# Reshaping a nanobody against a beta-helix repeat protein

A phenylalanine sits one residue from the end of the target, a right-handed parallel beta-helix repeat-containing protein from Eubacteriales, shown here as what may be a single domain. Its ring and nearby isoleucines form a hydrophobic patch beside a short strand, where the binder, a 121-residue nanobody, was modelled. Every structure and binding outcome here was computed, not measured.

Target sequence: FWAENCTFTRWKTGVLGYGDVWVNVIGCRFAENGTGFHFNSSGSYVTHSLFNDNTFVENDTAVLLEEVPSDEPLNFQGCRFTDNGVDIDNRCGQPVEISQAIFE

Starting nanobody: QVQLQESGGGLVQAGGSLRLSCAASGRTSSIFITGWFRQAPGKEREFVAAISWSGTTTNYADSVKGRFTISRDNAKNTVYLQMNSLKPEDTAVYYCAATNRLSSREDFPYWGQGTQVTVSS

Predicted structure:
Amino acid sequence: FWAENCTFTRWKTGVLGYGDVWVNVIGCRFAENGTGFHFNSSGSYVTHSLFNDNTFVENDTAVLLEEVPSDEPLNFQGCRFTDNGVDIDNRCGQPVEISQAIFE
Amino acid sequence: QVQLQESGGGLVQAGGSLRLSCAASGRTSSIFITGWFRQAPGKEREFVAAISWSGTTTNYADSVKGRFTISRDNAKNTVYLQMNSLKPEDTAVYYCAATNRLSSREDFPYWGQGTQVTVSS
């Protein structure tokens, strides 16, 4: 799955990364969704996912981590979270790196 | 899920010290924040201190600043509350709490059973 410079607004779930897919989401805006982005993918042929420079505004849950197709923690580099109910819900049992993101 | 177990409570004289421990088990790597709360008889539960997973961010209630220190050991999945210069007003049941949800609201879905701290004059 690959999305770049897209906008997802007023969905129950903006995007669901499901199954055995590689996930790359770069420079996207997720606004007023129930869940902005839902990670539920084991991946198949890649060792990491790119999830950079995204903006999450007024979602009930901005990012839900159920299963993440990456062998390294997501770092949310350049991501911005504003007025969400929950910015990150980590259910995947792996740590995430949040020092490179902005929480407002 | 995450389970929390407090220990280290007891009876201590005013001016003394205690160290509380909160051992976490289960999906502990999903934890963003661990904190301590306390509840005295007849009072509402109040925030005491919190520490981020990285250990770089700590917060304290005004009533304990300078006397209590929160710290953590991720290798042991344990958070500590060092309580110095204890006062009778610190008498309470102390609860450990943790969250896997990063939000601006203090939403702690996981709680321990509590440990009693009694400070005699």

Residues are numbered sequentially along each chain, without an antibody numbering scheme.

In the starting binder's CDR3, Leu102 paired its backbone with target Asp87 and Ile88 and rested against target Ile88, Ile98 and Phe103. Binder Asn100 hydrogen-bonded to target Asp89 and the Asn90 backbone, while binder Arg101 and Ser103 lay against target Val86.

In CDR1, binder Phe32 covered target Ile88, Asn90 and Val96, and binder Ser30 touched target Asn90. Binder Arg27 and Ser29 hydrogen-bonded to the backbones of target Arg91 and Gly93, respectively. At each step, a script made substitutions in the running best, initially this nanobody.

## Step 1: S30F, R101P and S103D

Provided S30F, R101P and S103D were present, the binder's hold was predicted to loosen. The variant could not be placed reliably, leaving its contacts unknown. The binder's Arg101 and Ser103 had both touched target Val86. Proline may have strained CDR3, or aspartate may have been repelled near target Asp87, but neither was tested alone.

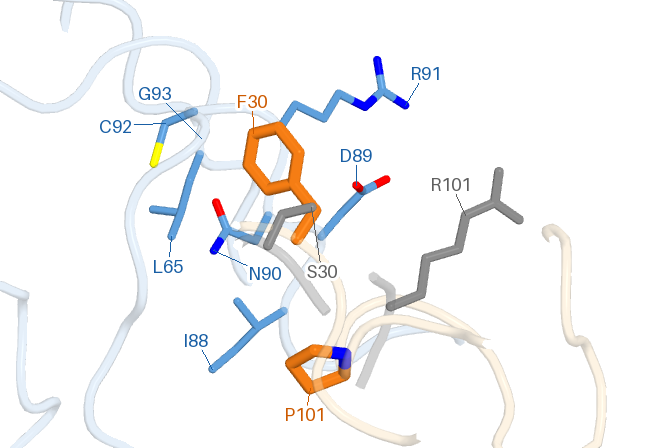
R101P and S30F laid onto the earlier pose near target Ile88, Asp89 and Asn90, with old side chains gray, new ones orange and target residues blue. Dashes in these pictures mark polar contacts in a single prediction; some don't hold up in repeat predictions, and the text doesn't count them.

## Step 2: S29L, L102K and S103F

The computed call for S29L, L102K and S103F was that binding went down. No dependable pose emerged. Lysine put a charge where binder Leu102 had met the target's hydrophobic patch, a plausible cost, although both serine replacements also added bulk.

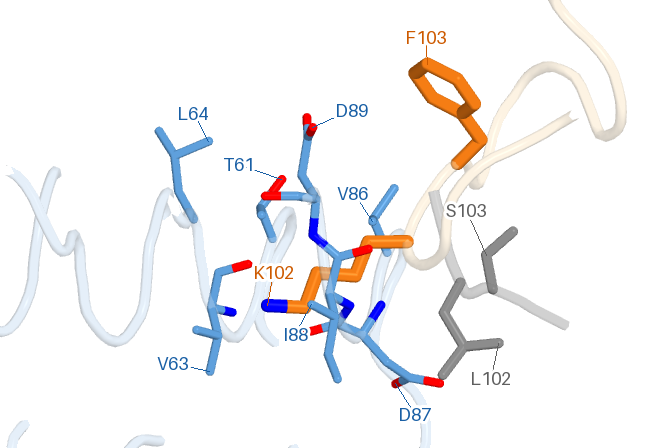
L102K and S103F laid onto the earlier pose near target Val86, Asp87 and Ile88.

## Step 3: F32W, N100F and L102R

With F32W, N100F and L102R in place, predicted binding was weaker than for the running best. The docking was uncertain. Phenylalanine cannot make the side-chain hydrogen bonds available to binder Asn100, arginine suits a nonpolar patch poorly, and tryptophan needs more room than binder Phe32. Any of these could have mattered.

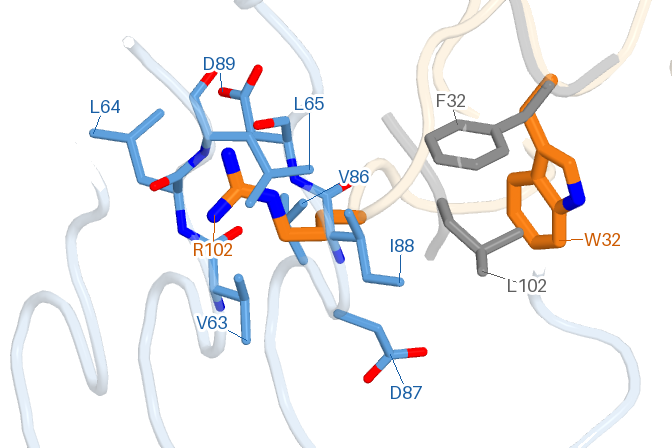
L102R and F32W laid onto the earlier pose near target Asp87, Ile88 and Asp89.

## Step 4: R27E, F32N and S103T

Given R27E, F32N and S103T, the modelled hold loosened. No trustworthy complex was available to inspect. Glutamate cannot donate a hydrogen bond as binder Arg27 had to the target's Arg91 backbone, and asparagine probably covered target Ile88 and Val96 less well than a ring.

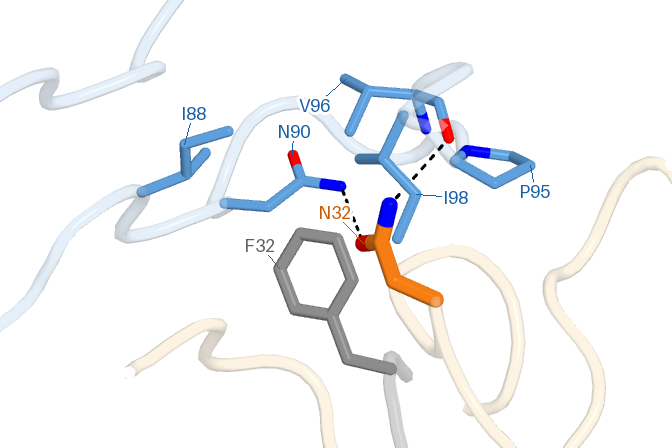
F32N with target Ile88, Asn90 and Val96.

## Step 5: R27A, S29T and S30M

For R27A, S29T and S30M, the prediction was flat. Binder Ala27 lost the bond to target Arg91, and binder Met30 only grazed target Asn90. Binder Thr29, which retains a hydroxyl, kept the bond to target Gly93 and leaned on target Pro95 instead of Gln94. CDR1 apparently had some tolerance, but the starting design remained the running best.

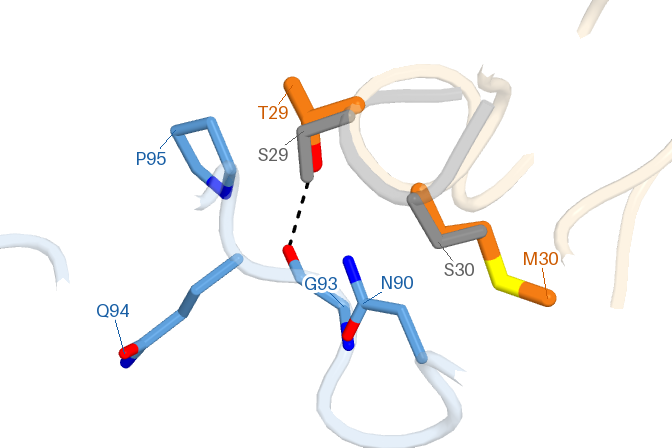
S29T and S30M with target Asn90, Gly93, Gln94 and Pro95.

## Step 6: S29R, S30I and N100E

With S29R, S30I and N100E, binding was expected to be weaker than for the running best. The model offered no reliable placement. Binder Asn100 had hydrogen-bonded to target Asp89, so glutamate may have set acid against acid, though the larger CDR1 residues could also have contributed.

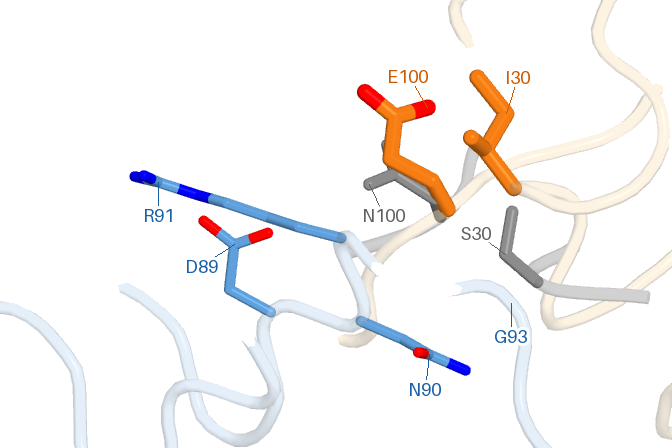
N100E and S30I with target Asp89, Asn90 and Arg91.

## Step 7: S30N, F32Y and R101A

Once S30N, F32Y and R101A were introduced, the predicted hold slackened. The pose was again doubtful. Tyrosine added a hydroxyl to the ring that had faced target Ile88 and Val96, and alanine removed most of the side chain that had met target Val86. Their separate effects remained unknown.

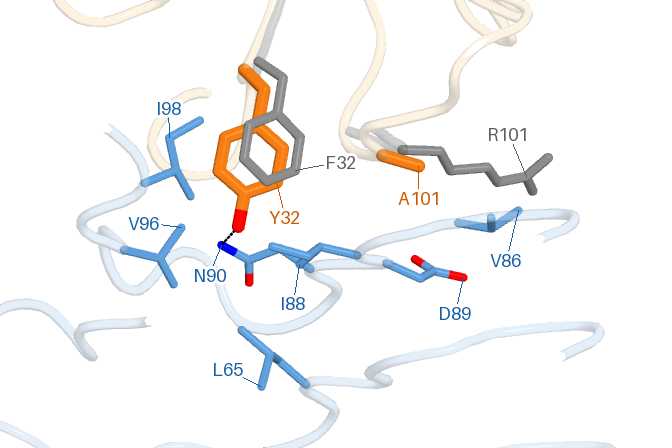
F32Y and R101A with target Val86, Ile88, Asn90 and Val96.

## Step 8: S29G

The call for S29G was that predicted binding went up. Binder Ser29 had bonded to target Gly93 and touched Gln94, whereas glycine merely brushed that loop. Its neighbours gained, however: binder Ser30 now hydrogen-bonded to both the backbone and side chain of target Asn90, and binder Arg27 settled against target Gly93. Glycine's small size and flexibility probably let CDR1 seat better. This variant became the running best.

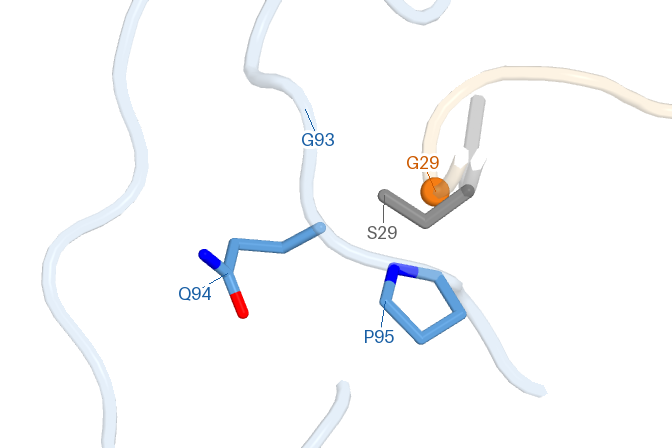
S29G with target Gly93, Gln94 and Pro95.

## Step 9: L102F

With L102F in place, modelled binding was far weaker than for the running best. No convincing pose remained, and this time a single substitution was responsible. Binder Leu102 had fitted among target Ile88, Ile98 and Phe103 while pairing with the strand. Phenylalanine is also hydrophobic, so the likely problem was the size and shape of its ring.

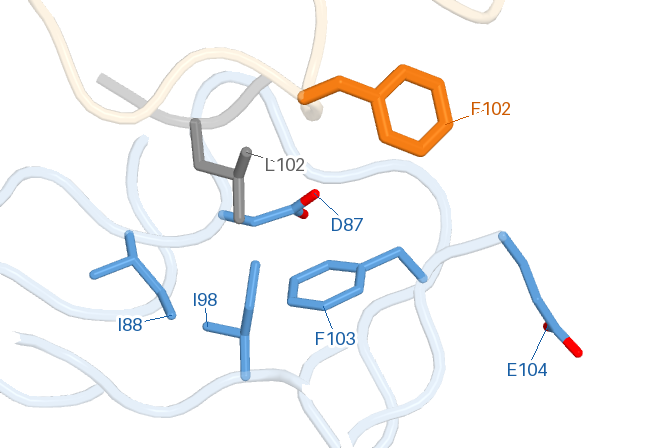
L102F with target Ile88, Ile98 and Phe103.

## Step 10: S104A

Provided S104A was the only change, the predicted hold stayed about the same. Neither serine nor alanine at this CDR3 position made lasting contact with the target, so the hydroxyl seemed dispensable. The running best was unchanged.

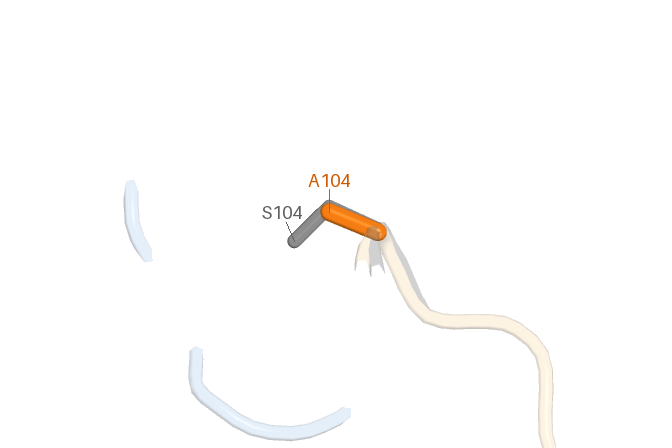
S104A, with no target residue close enough to be drawn.

## Step 11: W53S, S54D and S104A

For W53S, S54D and S104A together, computed binding rose. None of these positions engaged the target consistently before or after, and binder Asn100 even lost some packing against target Asn90, so the contacts did not explain the gain. Because S104A alone had been neutral, the CDR2 pair probably contributed, perhaps indirectly. All three were carried forward.

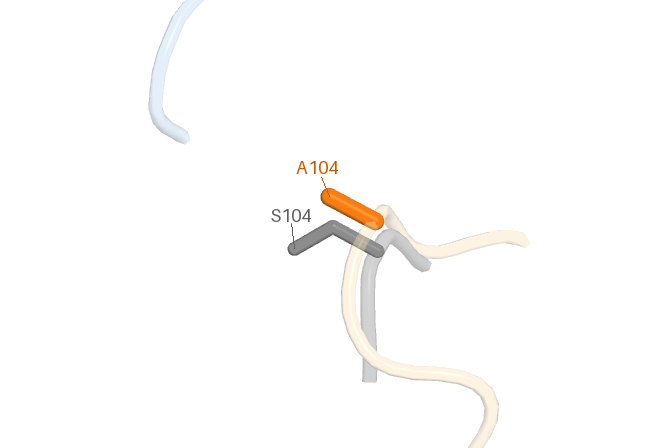
S104A, shown without target residues because none lies near enough.

## Step 12: S30R

With S30R in place, predicted binding was weaker than for the running best. Binder Ser30 had been hydrogen-bonding to target Asn90 and the Gly93 backbone. Arginine still touched Asn90 but gave up those bonds, instead reaching the backbone of target Arg91, where binder Arg27 lost its own bond. A short hydroxyl side chain seemed to suit this loop better than a long, charged one.

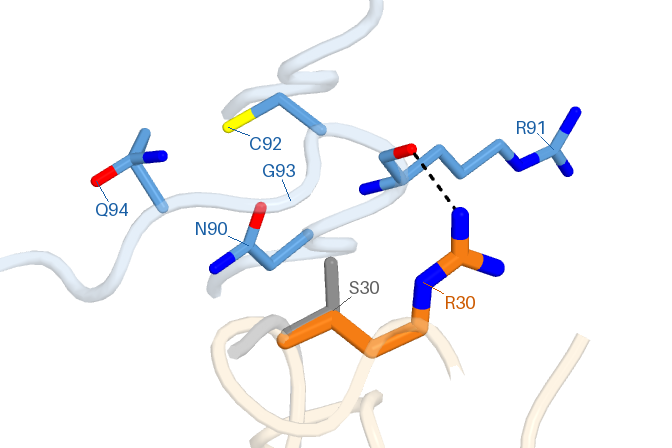
S30R with target Asn90, Arg91 and Gly93.

## Step 13: G29A, F32Y and R101L

Given G29A, F32Y and R101L, the modelled hold loosened sharply. Binder Tyr32 lost the phenylalanine's contacts with target Ile88, Asn90 and Val96. Binder Ala29 only skimmed the target, and binder Ser30 lost its bonds to target Asn90.

Binder Arg101 had formed a salt bridge with target Asp89 while lying near the like-charged target Arg91; leucine simply rested on target Val86 and Asp89. Gains elsewhere, including a salt bridge from binder Arg27 to target Glu67, did not compensate. The CDR1 disruption was a plausible cause, though no substitution was isolated.

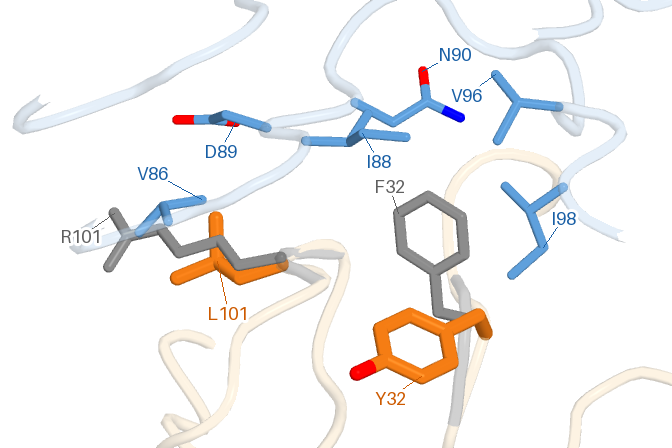
R101L and F32Y with target Val86, Ile88, Asp89 and Val96.

## Step 14: F32L, R101L and L102Y

The call for F32L, R101L and L102Y was a steep fall in predicted binding. The complex could not be modelled with confidence. Tyrosine at binder position 102 resembled the phenylalanine of step 9, suggesting the same poor fit, while leucine at 32 offered less surface to target Ile88 and Val96.

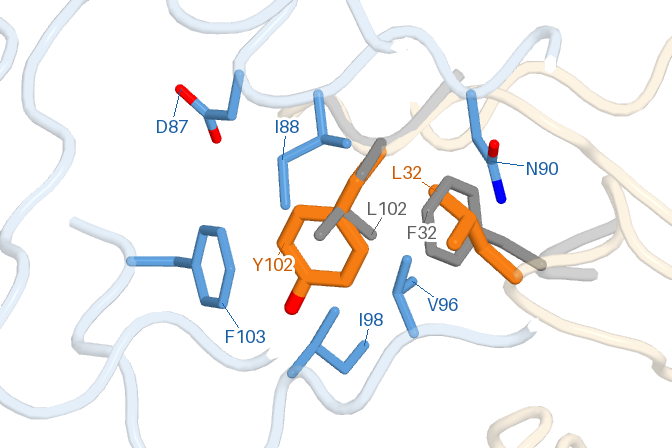
L102Y and F32L with target Ile88, Val96, Ile98 and Phe103.

## Step 15: R101L, E106P and F108Y

With R101L, E106P and F108Y in place, predicted binding was stronger than for the running best. Binder Leu101 lay against target Val86 and Asp89, giving up the salt bridge but removing the positive charge near target Arg91. Binder Asn100 regained its packing against target Asn90.

Binder positions 106 and 108 made no persistent target contact in either form, although proline may have stiffened CDR3. Credit belonged to the set, and all three were kept. R101L had also appeared in steps 13 and 14, so its companions there probably caused those losses.

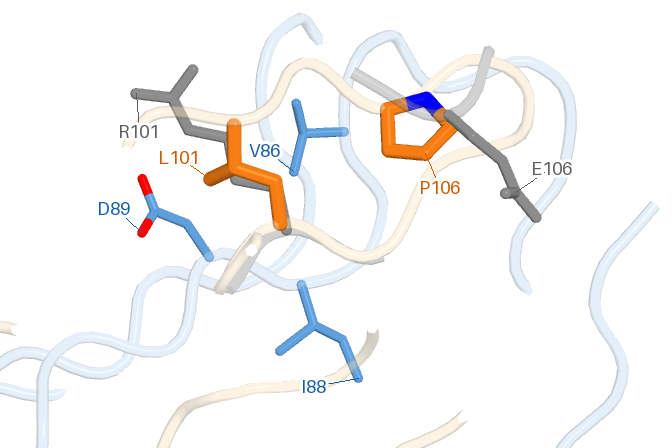
R101L and E106P with target Val86, Ile88 and Asp89.

## Step 16: R27K, F32L and S103I

Provided R27K, F32L and S103I were present, the hold was predicted to loosen greatly. In the running best, binder Arg27 formed a salt bridge with target Glu67 and bonded to the backbones of target Arg91 and Cys92. Lysine, with its smaller charged group, kept the Arg91 bond but lost the Cys92 bond and the bridge.

Binder Leu32 no longer reached target Val96, and binder Ile103 leaned on target Gly85. Binder Ser30 exchanged its earlier hydrogen bonds for ones made through its own backbone. Together these changes suggested a less snugly seated CDR1.

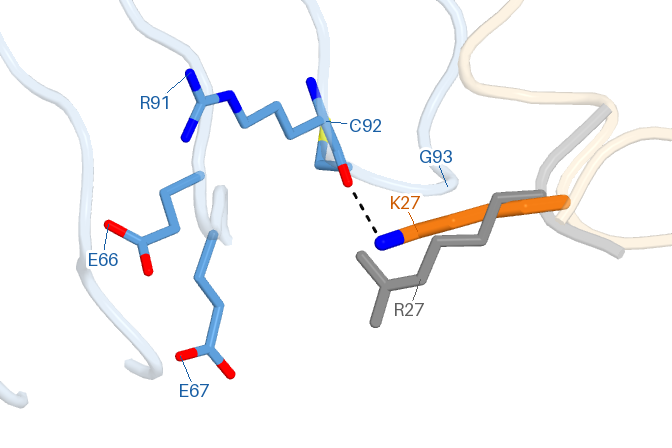
R27K with target Glu67, Arg91, Cys92 and Gly93.

## Step 17: R27K, L102V and S103Y

For R27K, L102V and S103Y, computed binding dropped far below that of the running best. Binder Lys27 again missed target Glu67. Binder Val102 preserved the backbone pairing but no longer reached target Ile98, which binder Phe32 now touched. Binder Tyr103, like serine, only brushed the target, and binder Asn100 lost its packing against target Asn90. The shorter valine and the missing salt bridge were both plausible costs.

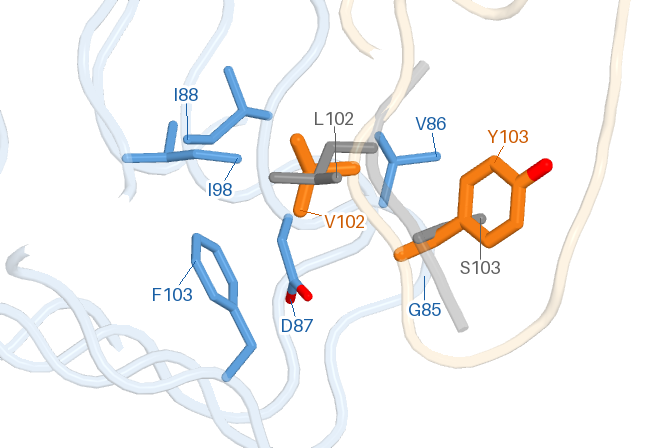
L102V and S103Y with target Val86, Ile88, Ile98 and Phe103.

## The final design

The overall best came from step 15 and carried S29G, W53S, S54D, R101L, S104A, E106P and F108Y. It was predicted to bind far better than the starting nanobody, with a confidently modelled interface.

Final nanobody: QVQLQESGGGLVQAGGSLRLSCAASGRTGSIFITGWFRQAPGKEREFVAAISSDGTTTNYADSVKGRFTISRDNAKNTVYLQMNSLKPEDTAVYYCAATNLLSARPDYPYWGQGTQVTVSS

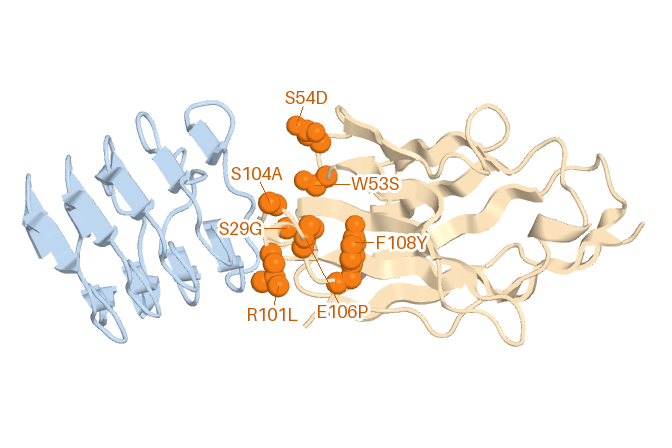
The whole final complex, with the target pale blue, the binder pale orange and side chains that differ from the start as orange spheres.

## What this target wants from a binder

The predictions favored a CDR3 that paired its backbone with the target strand from Asp87 to Asn90. Binder position 102 needed leucine against target Ile88, Ile98 and Phe103: phenylalanine alone was very costly, and every combination with a charged, aromatic or shorter replacement fared worse. Asparagine at binder position 100 supplied neutral hydrogen bonding to target Asp89 and Asn90. Leucine suited 101, beside target Val86, though it was never tested alone.

In CDR1, the models favored glycine at 29, a small serine at 30 to bond with target Asn90 and Gly93, and phenylalanine at 32 over target Ile88 and Val96. Arginine at 27 reached both target Glu67 and the loop backbone in the final design, although an early variant tolerated its loss. The predictions argued against a long, charged side chain at 30 and, on evidence from combined substitutions only, against lysine at 27 or replacing Phe32 or Asn100.